The target was Peptidase M15, or possibly one domain of it, with the sequence: MDNDFLQRLDKARELAGVPFVINSGFRCAKHNKKIGGVPNSAHLRGLAADIAVPDNETRYKILYGLIKAGFRRIGIAKNFIHTDIDIVTKPYPRMWLYY

The starting binder, a nanobody numbered sequentially along its chain, was: EVQLLESGGGLVQAGDSLRLSCAASGRTSTIAATGWFRQAPGKEREFVAAILSVGGTTYYADSVKGRFTISRDNAKNTVYLQMNSLKPEDTAIYYCAAPEFIFVPGVGSPGAYSYWGQGTQVTVSS

Folding the sequences together gives this model.
């Protein structure tokens, strides 16, 4: 896992004020495909995290923390929020939904 | 900063039960998991059990499954380890630990945890 990514993620956690349980900081190619991820996913390179979201209050706080910590790429799913620092190969700023 | 304090250890007979407590203080709102580890003399620290703050999912080492139960009381910021059917092999110093954040695949690794208690001794005699 990238050290600069982890430091920024910890800042986001501090600002959010809620627990960060990371279900996928690194994904194998099989799991990545199963959840609709692309083959060159930032998860495969250790530049991303999927943070568990148990309810809407926590969703809001996690989003707040990520934005304030300077994350520019955020994906929103029913039960997790994805973020990454893959700004070399991917467009930013972006926020998207996983259906 | 998070401080962790274990309690509830002691000397018991094989087959007895004990309940360990891990009380957390300080900045506790961001604790993502609490893990229990143990270390017997001359051995490496080994994973015992863990509980996630989100979802409450629990994990156990094979050696304690069915005998130990981990649980959490959020109102008291305390995690418990209920240890039933204790064996002499369970004799160790038991430590609780917590991370800044937790990656689920690594929940059983001591390296995933940044904050550690001082430990409580559990001794199980034959």
């Amino acid at each position: 896992m990238d050290n600069d990514f982890l430091q920024r993620l910890d800042k986001a956690r501090e600002l959010a004020g809620v627990p960060f349980v990371i279900n996928s900081g690194f994904r194998c190619a099989k799991h990545n495909k199963k959840i609709g991820g692309v083959p060159n996913s930032a998860h495969l390179r250790g530049l991303a995290a999927d943070i568990a979201v148990p309810d809407n209050e926590t969703r809001y706080k996690i989003l707040y923390g990520l934005i304030k910590a300077g994350f520019r790429r955020i994906g929103i799913a029913k039960n997790f929020i994805h973020t990454d620092i893959d700004i070399v190969t991917k467009p930013y700023p972006r926020m998207w939904l996983y259906y | 900063e998070v401080q962790l304090l274990e309690s509830g250890g002691g000397l018991v007979q094989a087959g007895d039960s004990l309940r360990l407590s891990c009380a957390a203080s300080g900045r506790t709102s961001t604790i993502a998991a609490t893990g229990w580890f143990r270390q017997a003399p001359g051995k490496e620290r080994e994973f015992v059990a863990a509980i996630l703050s989100v979802g409450g999912t629990t994990y156990y080492a094979d050696s304690v499954k069915g005998r130990f139960t981990i649980s959490r009381d959020n109102a008291k910021n305390t995690v418990y380890l209920q240890m039933n059917s204790l064996k002499p092999e369970d004799t160790a110093i038991y430590y609780c630990a917590a991370p800044e954040f937790i990656f689920v695949p690594g929940v059983g690794s001591p390296g995933a945890y940044s904050y550690w208690g001082q430990g409580t001794q559990v001794t199980v005699s034959s």

No binding measurements entered this work, and every structure and outcome was computed.

The first candidate carried isoleucine in place of Val54 (CDR2) and aspartate in place of Pro105 (CDR3). Its predicted binding was better than that of the starting design. Ile54 kept valine's contacts with target Val21 and Pro54 but lost target Ala52, while Asp105 gave up proline's faint contact with target Ile22. The contacts did not explain the gain, and both mutations were carried forward.

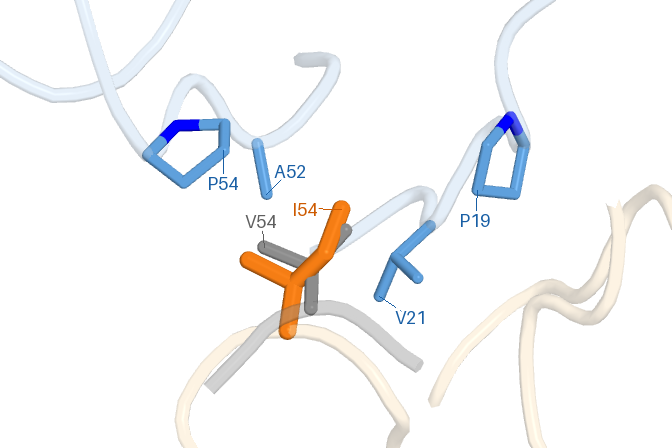
Isoleucine in place of Val54 near target Val21, Ala52 and Pro54, with old side chains gray, new ones orange and target residues blue. In every panel, a dashed line is a polar contact in that particular model; the text follows the consensus of the predictions, so the two can differ.

Introduced into CDR2, histidine in place of Leu52 severely compromised the predicted affinity. Leucine had rested against target Val21, and the variant yielded no reliable complex. A polar ring may have suited this hydrophobic spot poorly.

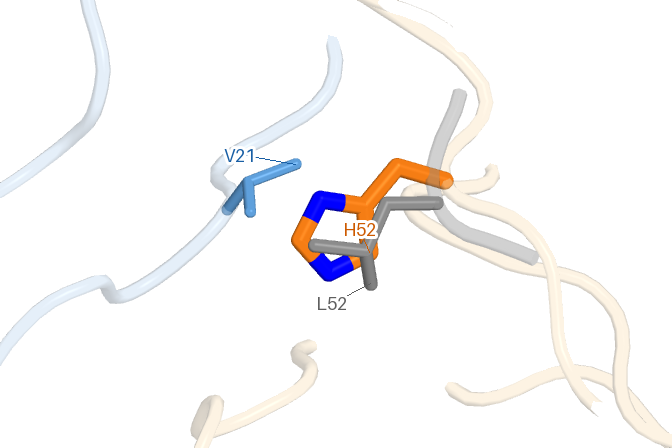
Histidine in place of Leu52, beside target Val21.

A candidate with valine in place of Ile31, glycine in place of Ala32 and proline in place of Phe101 was, as modelled, a far weaker binder. It could not be placed with confidence. The two CDR1 residues had only grazed the target around Pro19, whereas Phe101 in CDR3 had met target Leu9, Asp10, Arg13, Phe20 and Ile22. Losing that broad contact was a plausible cause, although no mutation was isolated.

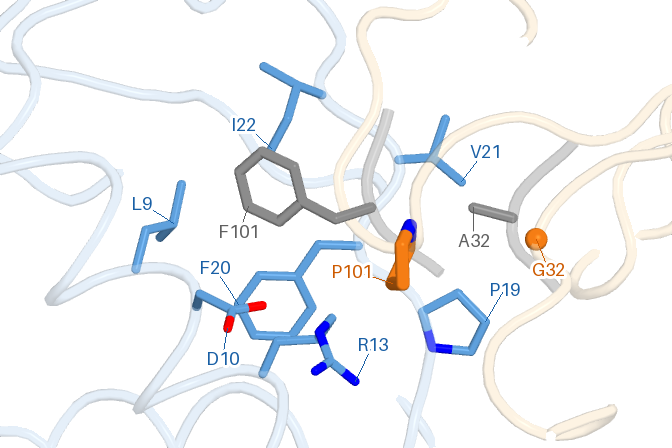
Proline in place of Phe101 and glycine in place of Ala32, with target Leu9, Asp10, Arg13 and Pro19 to Ile22.

Threonine in place of Phe103 (CDR3) would, by prediction, make binding weaker. The phenyl ring had spanned target Met1, Leu6, Ile22 and Gly25, of which threonine reached only Ile22. Binder Phe101 gained target Leu6, but this apparently could not replace a large hydrophobic side chain at 103.

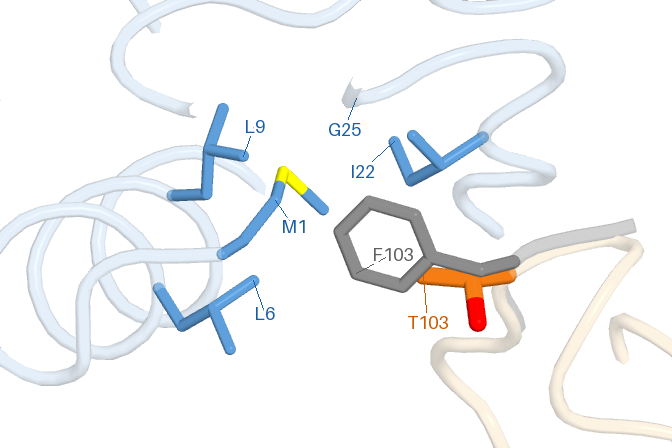
Threonine in place of Phe103, among target Met1, Leu6, Leu9, Ile22 and Gly25.

Arginine in place of Gly106 (CDR3) seemed to leave the computed affinity intact. Neither residue engaged the target consistently, which probably explained the tolerance for so different a side chain. The mutation was not kept.

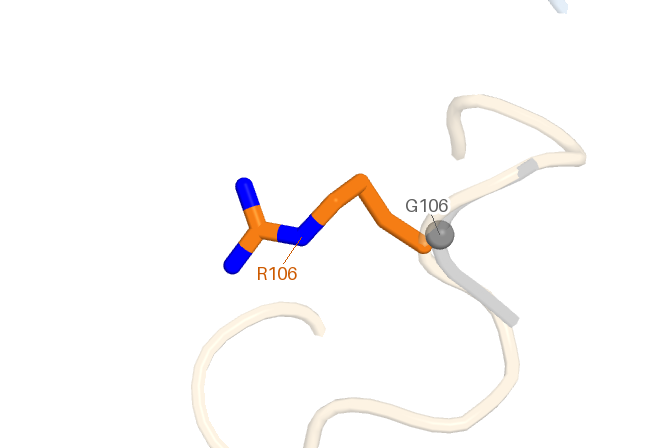
Arginine in place of Gly106, with no target residue close enough to draw.

With lysine in place of Ala32, predicted binding was far worse than that of the best design so far. Alanine had lain lightly against target Pro19, Phe20 and Val21, and lysine left no dependable binding arrangement. There was probably little room here for a long, charged side chain.

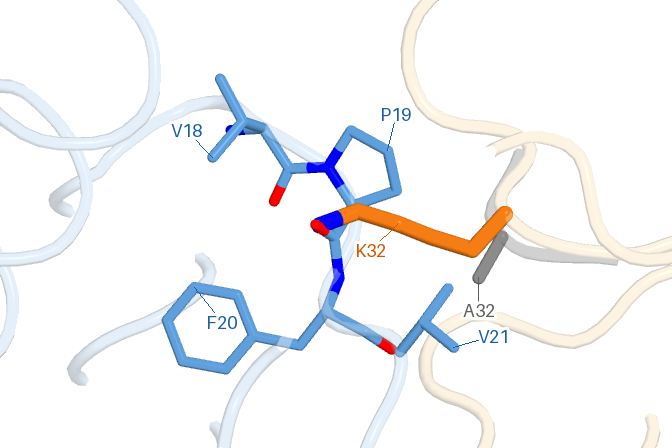
Lysine in place of Ala32, laid onto the earlier design's pose beside target Val18 to Val21.

Introduced together, leucine in place of Ile54 and valine in place of Phe103 sharply reduced the expected affinity, and no trustworthy complex emerged. Ile54 had touched target Val21 and Pro54, and Phe103 the patch around target Leu6. The earlier threonine result cast suspicion on the small residue at 103, though leucine may have contributed.

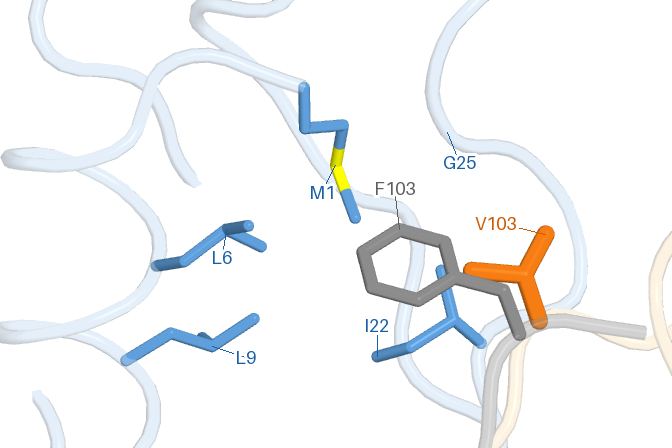
Valine in place of Phe103, among target Met1, Leu6, Leu9, Ile22 and Gly25.

The candidate with arginine in place of Glu100 (CDR3) appeared in the model to be a stronger binder. Glutamate had formed a salt bridge with target Arg13 and a backbone hydrogen bond with target Phe20. Arginine instead paired with target Asp10 and hydrogen-bonded through its backbone to Arg13, despite their like charges. In CDR1, Ser29 gained a hydrogen bond to the backbone of target Gly17, and Thr30 settled against target Gly17 and Val18. These additions presumably outweighed the repulsion, and this became the best design so far.

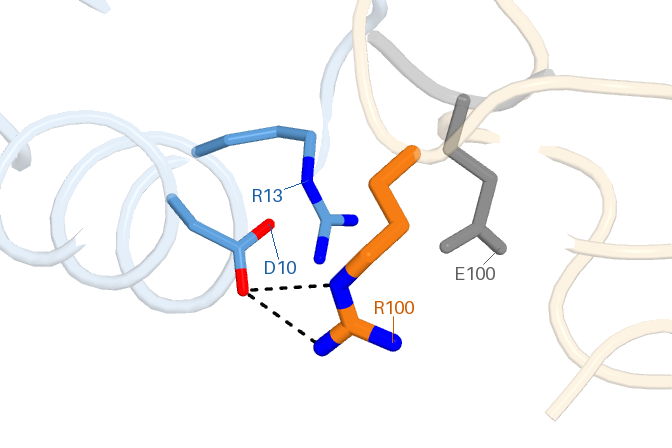
Arginine in place of Glu100, with target Asp10 and Arg13.

Lysine in place of Thr30, valine in place of Ala32 and alanine in place of Ile102 (CDR3) were together predicted to make binding much weaker. No credible complex remained. Thr30 had hydrogen-bonded to target Arg13, Ala32 had touched target Pro19, and Ile102 had covered target Val21. Charge repulsion, crowding and lost hydrophobic surface were all possible causes.

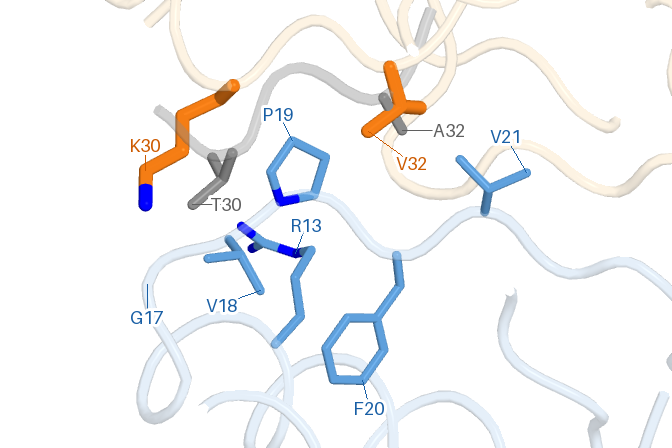
Lysine in place of Thr30 and valine in place of Ala32, near target Arg13 and Gly17 to Val21.

Lysine in place of Arg100, with tyrosine in place of Phe103, seemed to diminish the modelled affinity. Lysine kept the backbone bond to target Arg13 but formed no salt bridge with target Asp10, so positive charge alone did not reproduce arginine's contacts. Tyrosine retained target Met1, Leu6 and Ile22 but lost Gly25, and binder Ala32 left target Pro19. Either mutation could have been responsible.

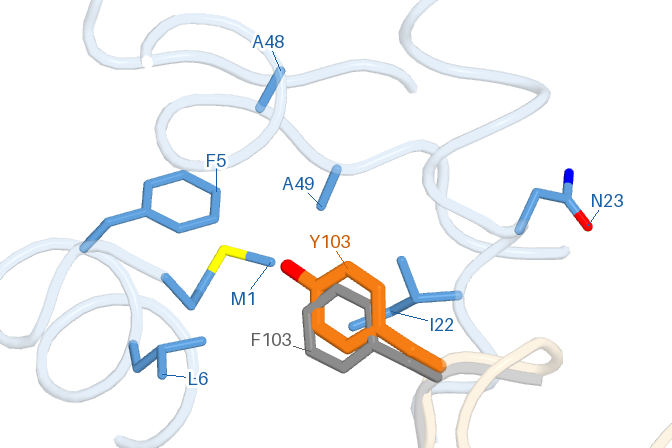
Tyrosine in place of Phe103, among target residues including Met1, Phe5, Leu6 and Ile22.

For serine in place of Arg100, computed binding fell far below that of the best design so far. Serine touched target Arg13 and restored the backbone bond with target Phe20, but the Asp10 salt bridge disappeared, as did the CDR1 contacts with target Gly17 and Val18. A short, neutral residue offered neither charged neighbor a counter-charge, which may explain the loss.

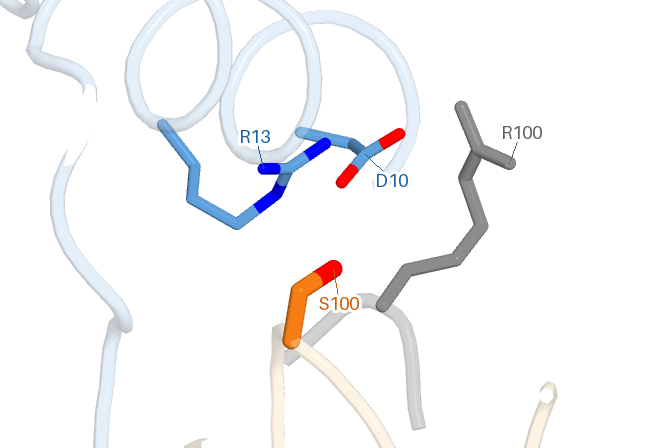
Serine in place of Arg100, with target Asp10 and Arg13.

Introduced at the same site, asparagine in place of Arg100 lowered the predicted affinity, though less than serine had. It still touched target Asp10 and kept the backbone bond to target Arg13, while binder Ala32 lost target Pro19. The missing salt bridge was the likely cost.

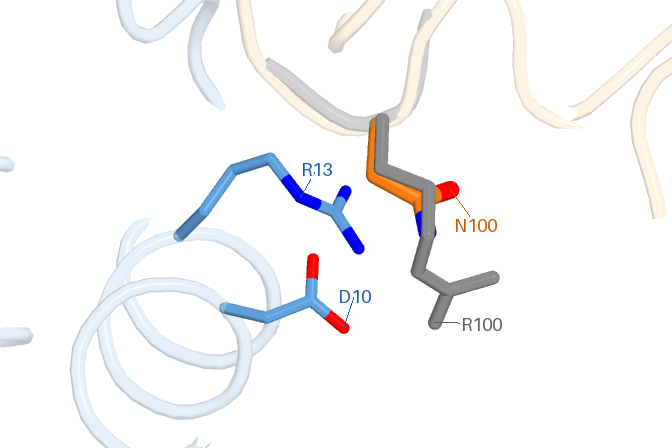
Asparagine in place of Arg100, with target Asp10 and Arg13.

The candidate bearing valine in place of Thr30 and glutamate in place of Ile54 was modelled as a weaker binder. Valine kept target Gly17 and Val18 but, lacking a hydroxyl, lost the hydrogen bond to target Arg13. Binder Ser29 lost its bond to target Gly17, while binder Arg27 gained one to the backbone of target Glu14. Glutamate preserved the contacts with target Val21, Ala52 and Pro54, but placing a charge on that nonpolar surface may have been costly.

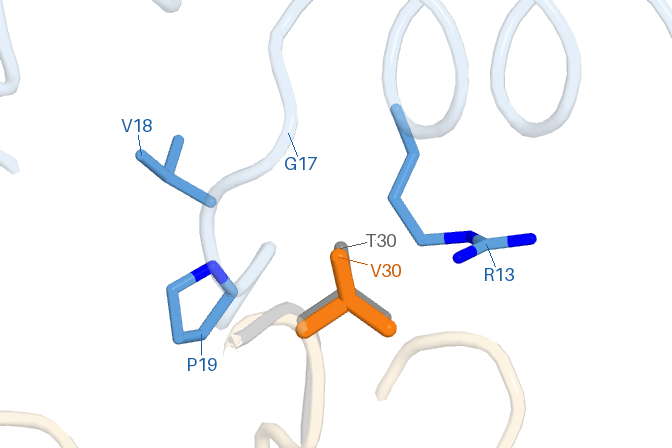
Valine in place of Thr30, near target Arg13, Gly17, Val18 and Pro19.

On prediction, serine in place of Thr30 and leucine in place of Phe101 would leave binding about the same. Serine gave up threonine's contacts and only brushed target Pro19. Leucine held target Leu9, Arg13, Phe20 and Ile22 but lost Leu6 and Asp10. Binder Arg100 gained a backbone bond with target Phe20, perhaps offsetting these and other losses. An aromatic ring at 101 thus appeared dispensable, but neither mutation was kept.

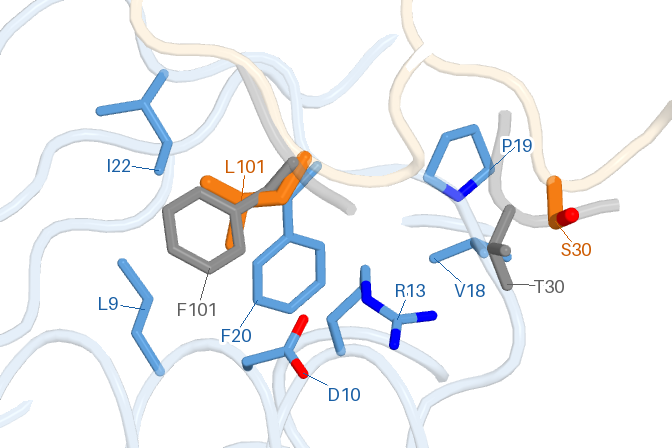
Leucine in place of Phe101 and serine in place of Thr30, near target residues including Leu9, Arg13, Pro19 and Phe20.

Asparagine in place of Thr30 and alanine in place of Ile102 seemed to diminish the computed affinity greatly. Asparagine retained only target Gly17. Alanine kept the backbone bonds with target Phe20 and Ile22 and still touched Val21, but binder residues 54, 100 and 101 lost contact with target Ala52, Asp10 and Leu6, respectively. Since serine had been tolerated at 30, the smaller side chain at 102 was the likelier cause, though it was never tested alone.

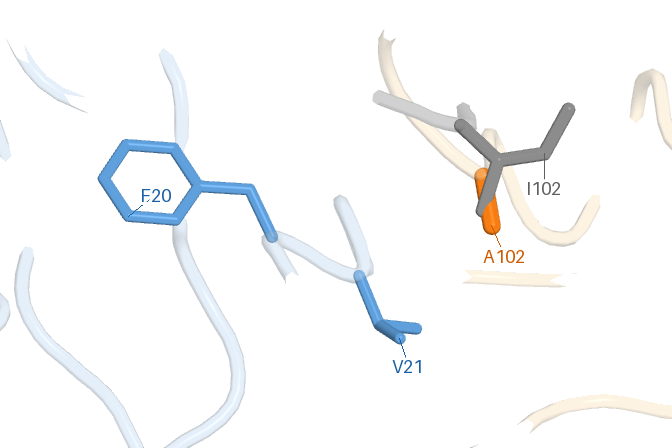
Alanine in place of Ile102, beside target Phe20 and Val21.

With glutamate in place of Arg100, methionine in place of Phe101 and arginine in place of Gly106, predicted binding exceeded that of the best design so far. Glutamate recovered its salt bridge with target Arg13 and backbone bond with target Phe20. Methionine met target Leu9, Asp10, Phe20 and Ile22 but no longer Leu6 or Arg13, and Arg106 again made no lasting contact. Binder Leu52 regained target Val21, while CDR1 released target Gly17 and Val18. Flexible methionine may have suited the glutamate pairing better than phenylalanine had, but the gain belonged to the combination, which was kept.

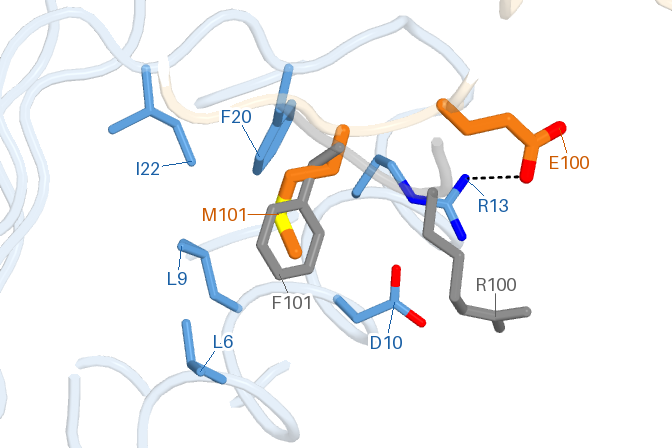
Methionine in place of Phe101 and glutamate in place of Arg100, with target residues including Leu9, Asp10, Arg13 and Phe20.

This candidate was the best overall, with a confidently modelled interface and far better predicted binding than the start. It differed from the start by Ile54, Met101, Asp105 and Arg106, and its sequence was: EVQLLESGGGLVQAGDSLRLSCAASGRTSTIAATGWFRQAPGKEREFVAAILSIGGTTYYADSVKGRFTISRDNAKNTVYLQMNSLKPEDTAIYYCAAPEMIFVDRVGSPGAYSYWGQGTQVTVSS

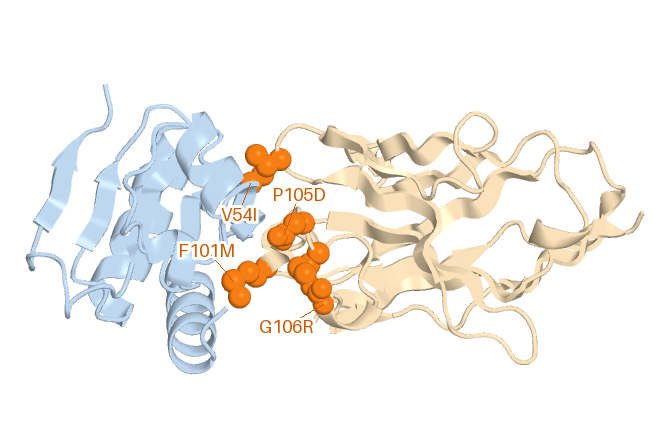
The final complex, with the target pale blue, the binder pale orange and side chains differing from the start as orange spheres.

The predictions favored a binder whose CDR3 lay along the target strand from Phe20 to Ile22, held by backbone hydrogen bonds from residues 100, 102 and 104. Around this pairing, they favored phenylalanine at 103 against target Met1, Leu6 and Ile22, a sizeable hydrophobic residue at 101 against target Leu9 and Phe20, and Leu52, Ile54 and Ile102 over target Val21. Binder position 100 did best with a salt bridge, either from arginine to target Asp10 or, alongside Met101, from glutamate to target Arg13. Position 106 tolerated arginine without contacting the target.

The predictions argued against histidine at binder position 52, lysine at 32, short neutral residues at 100 and small ones at 103. On the less direct evidence of combined mutations, they also disfavored proline at 101, alanine at 102 and a negative charge at 54.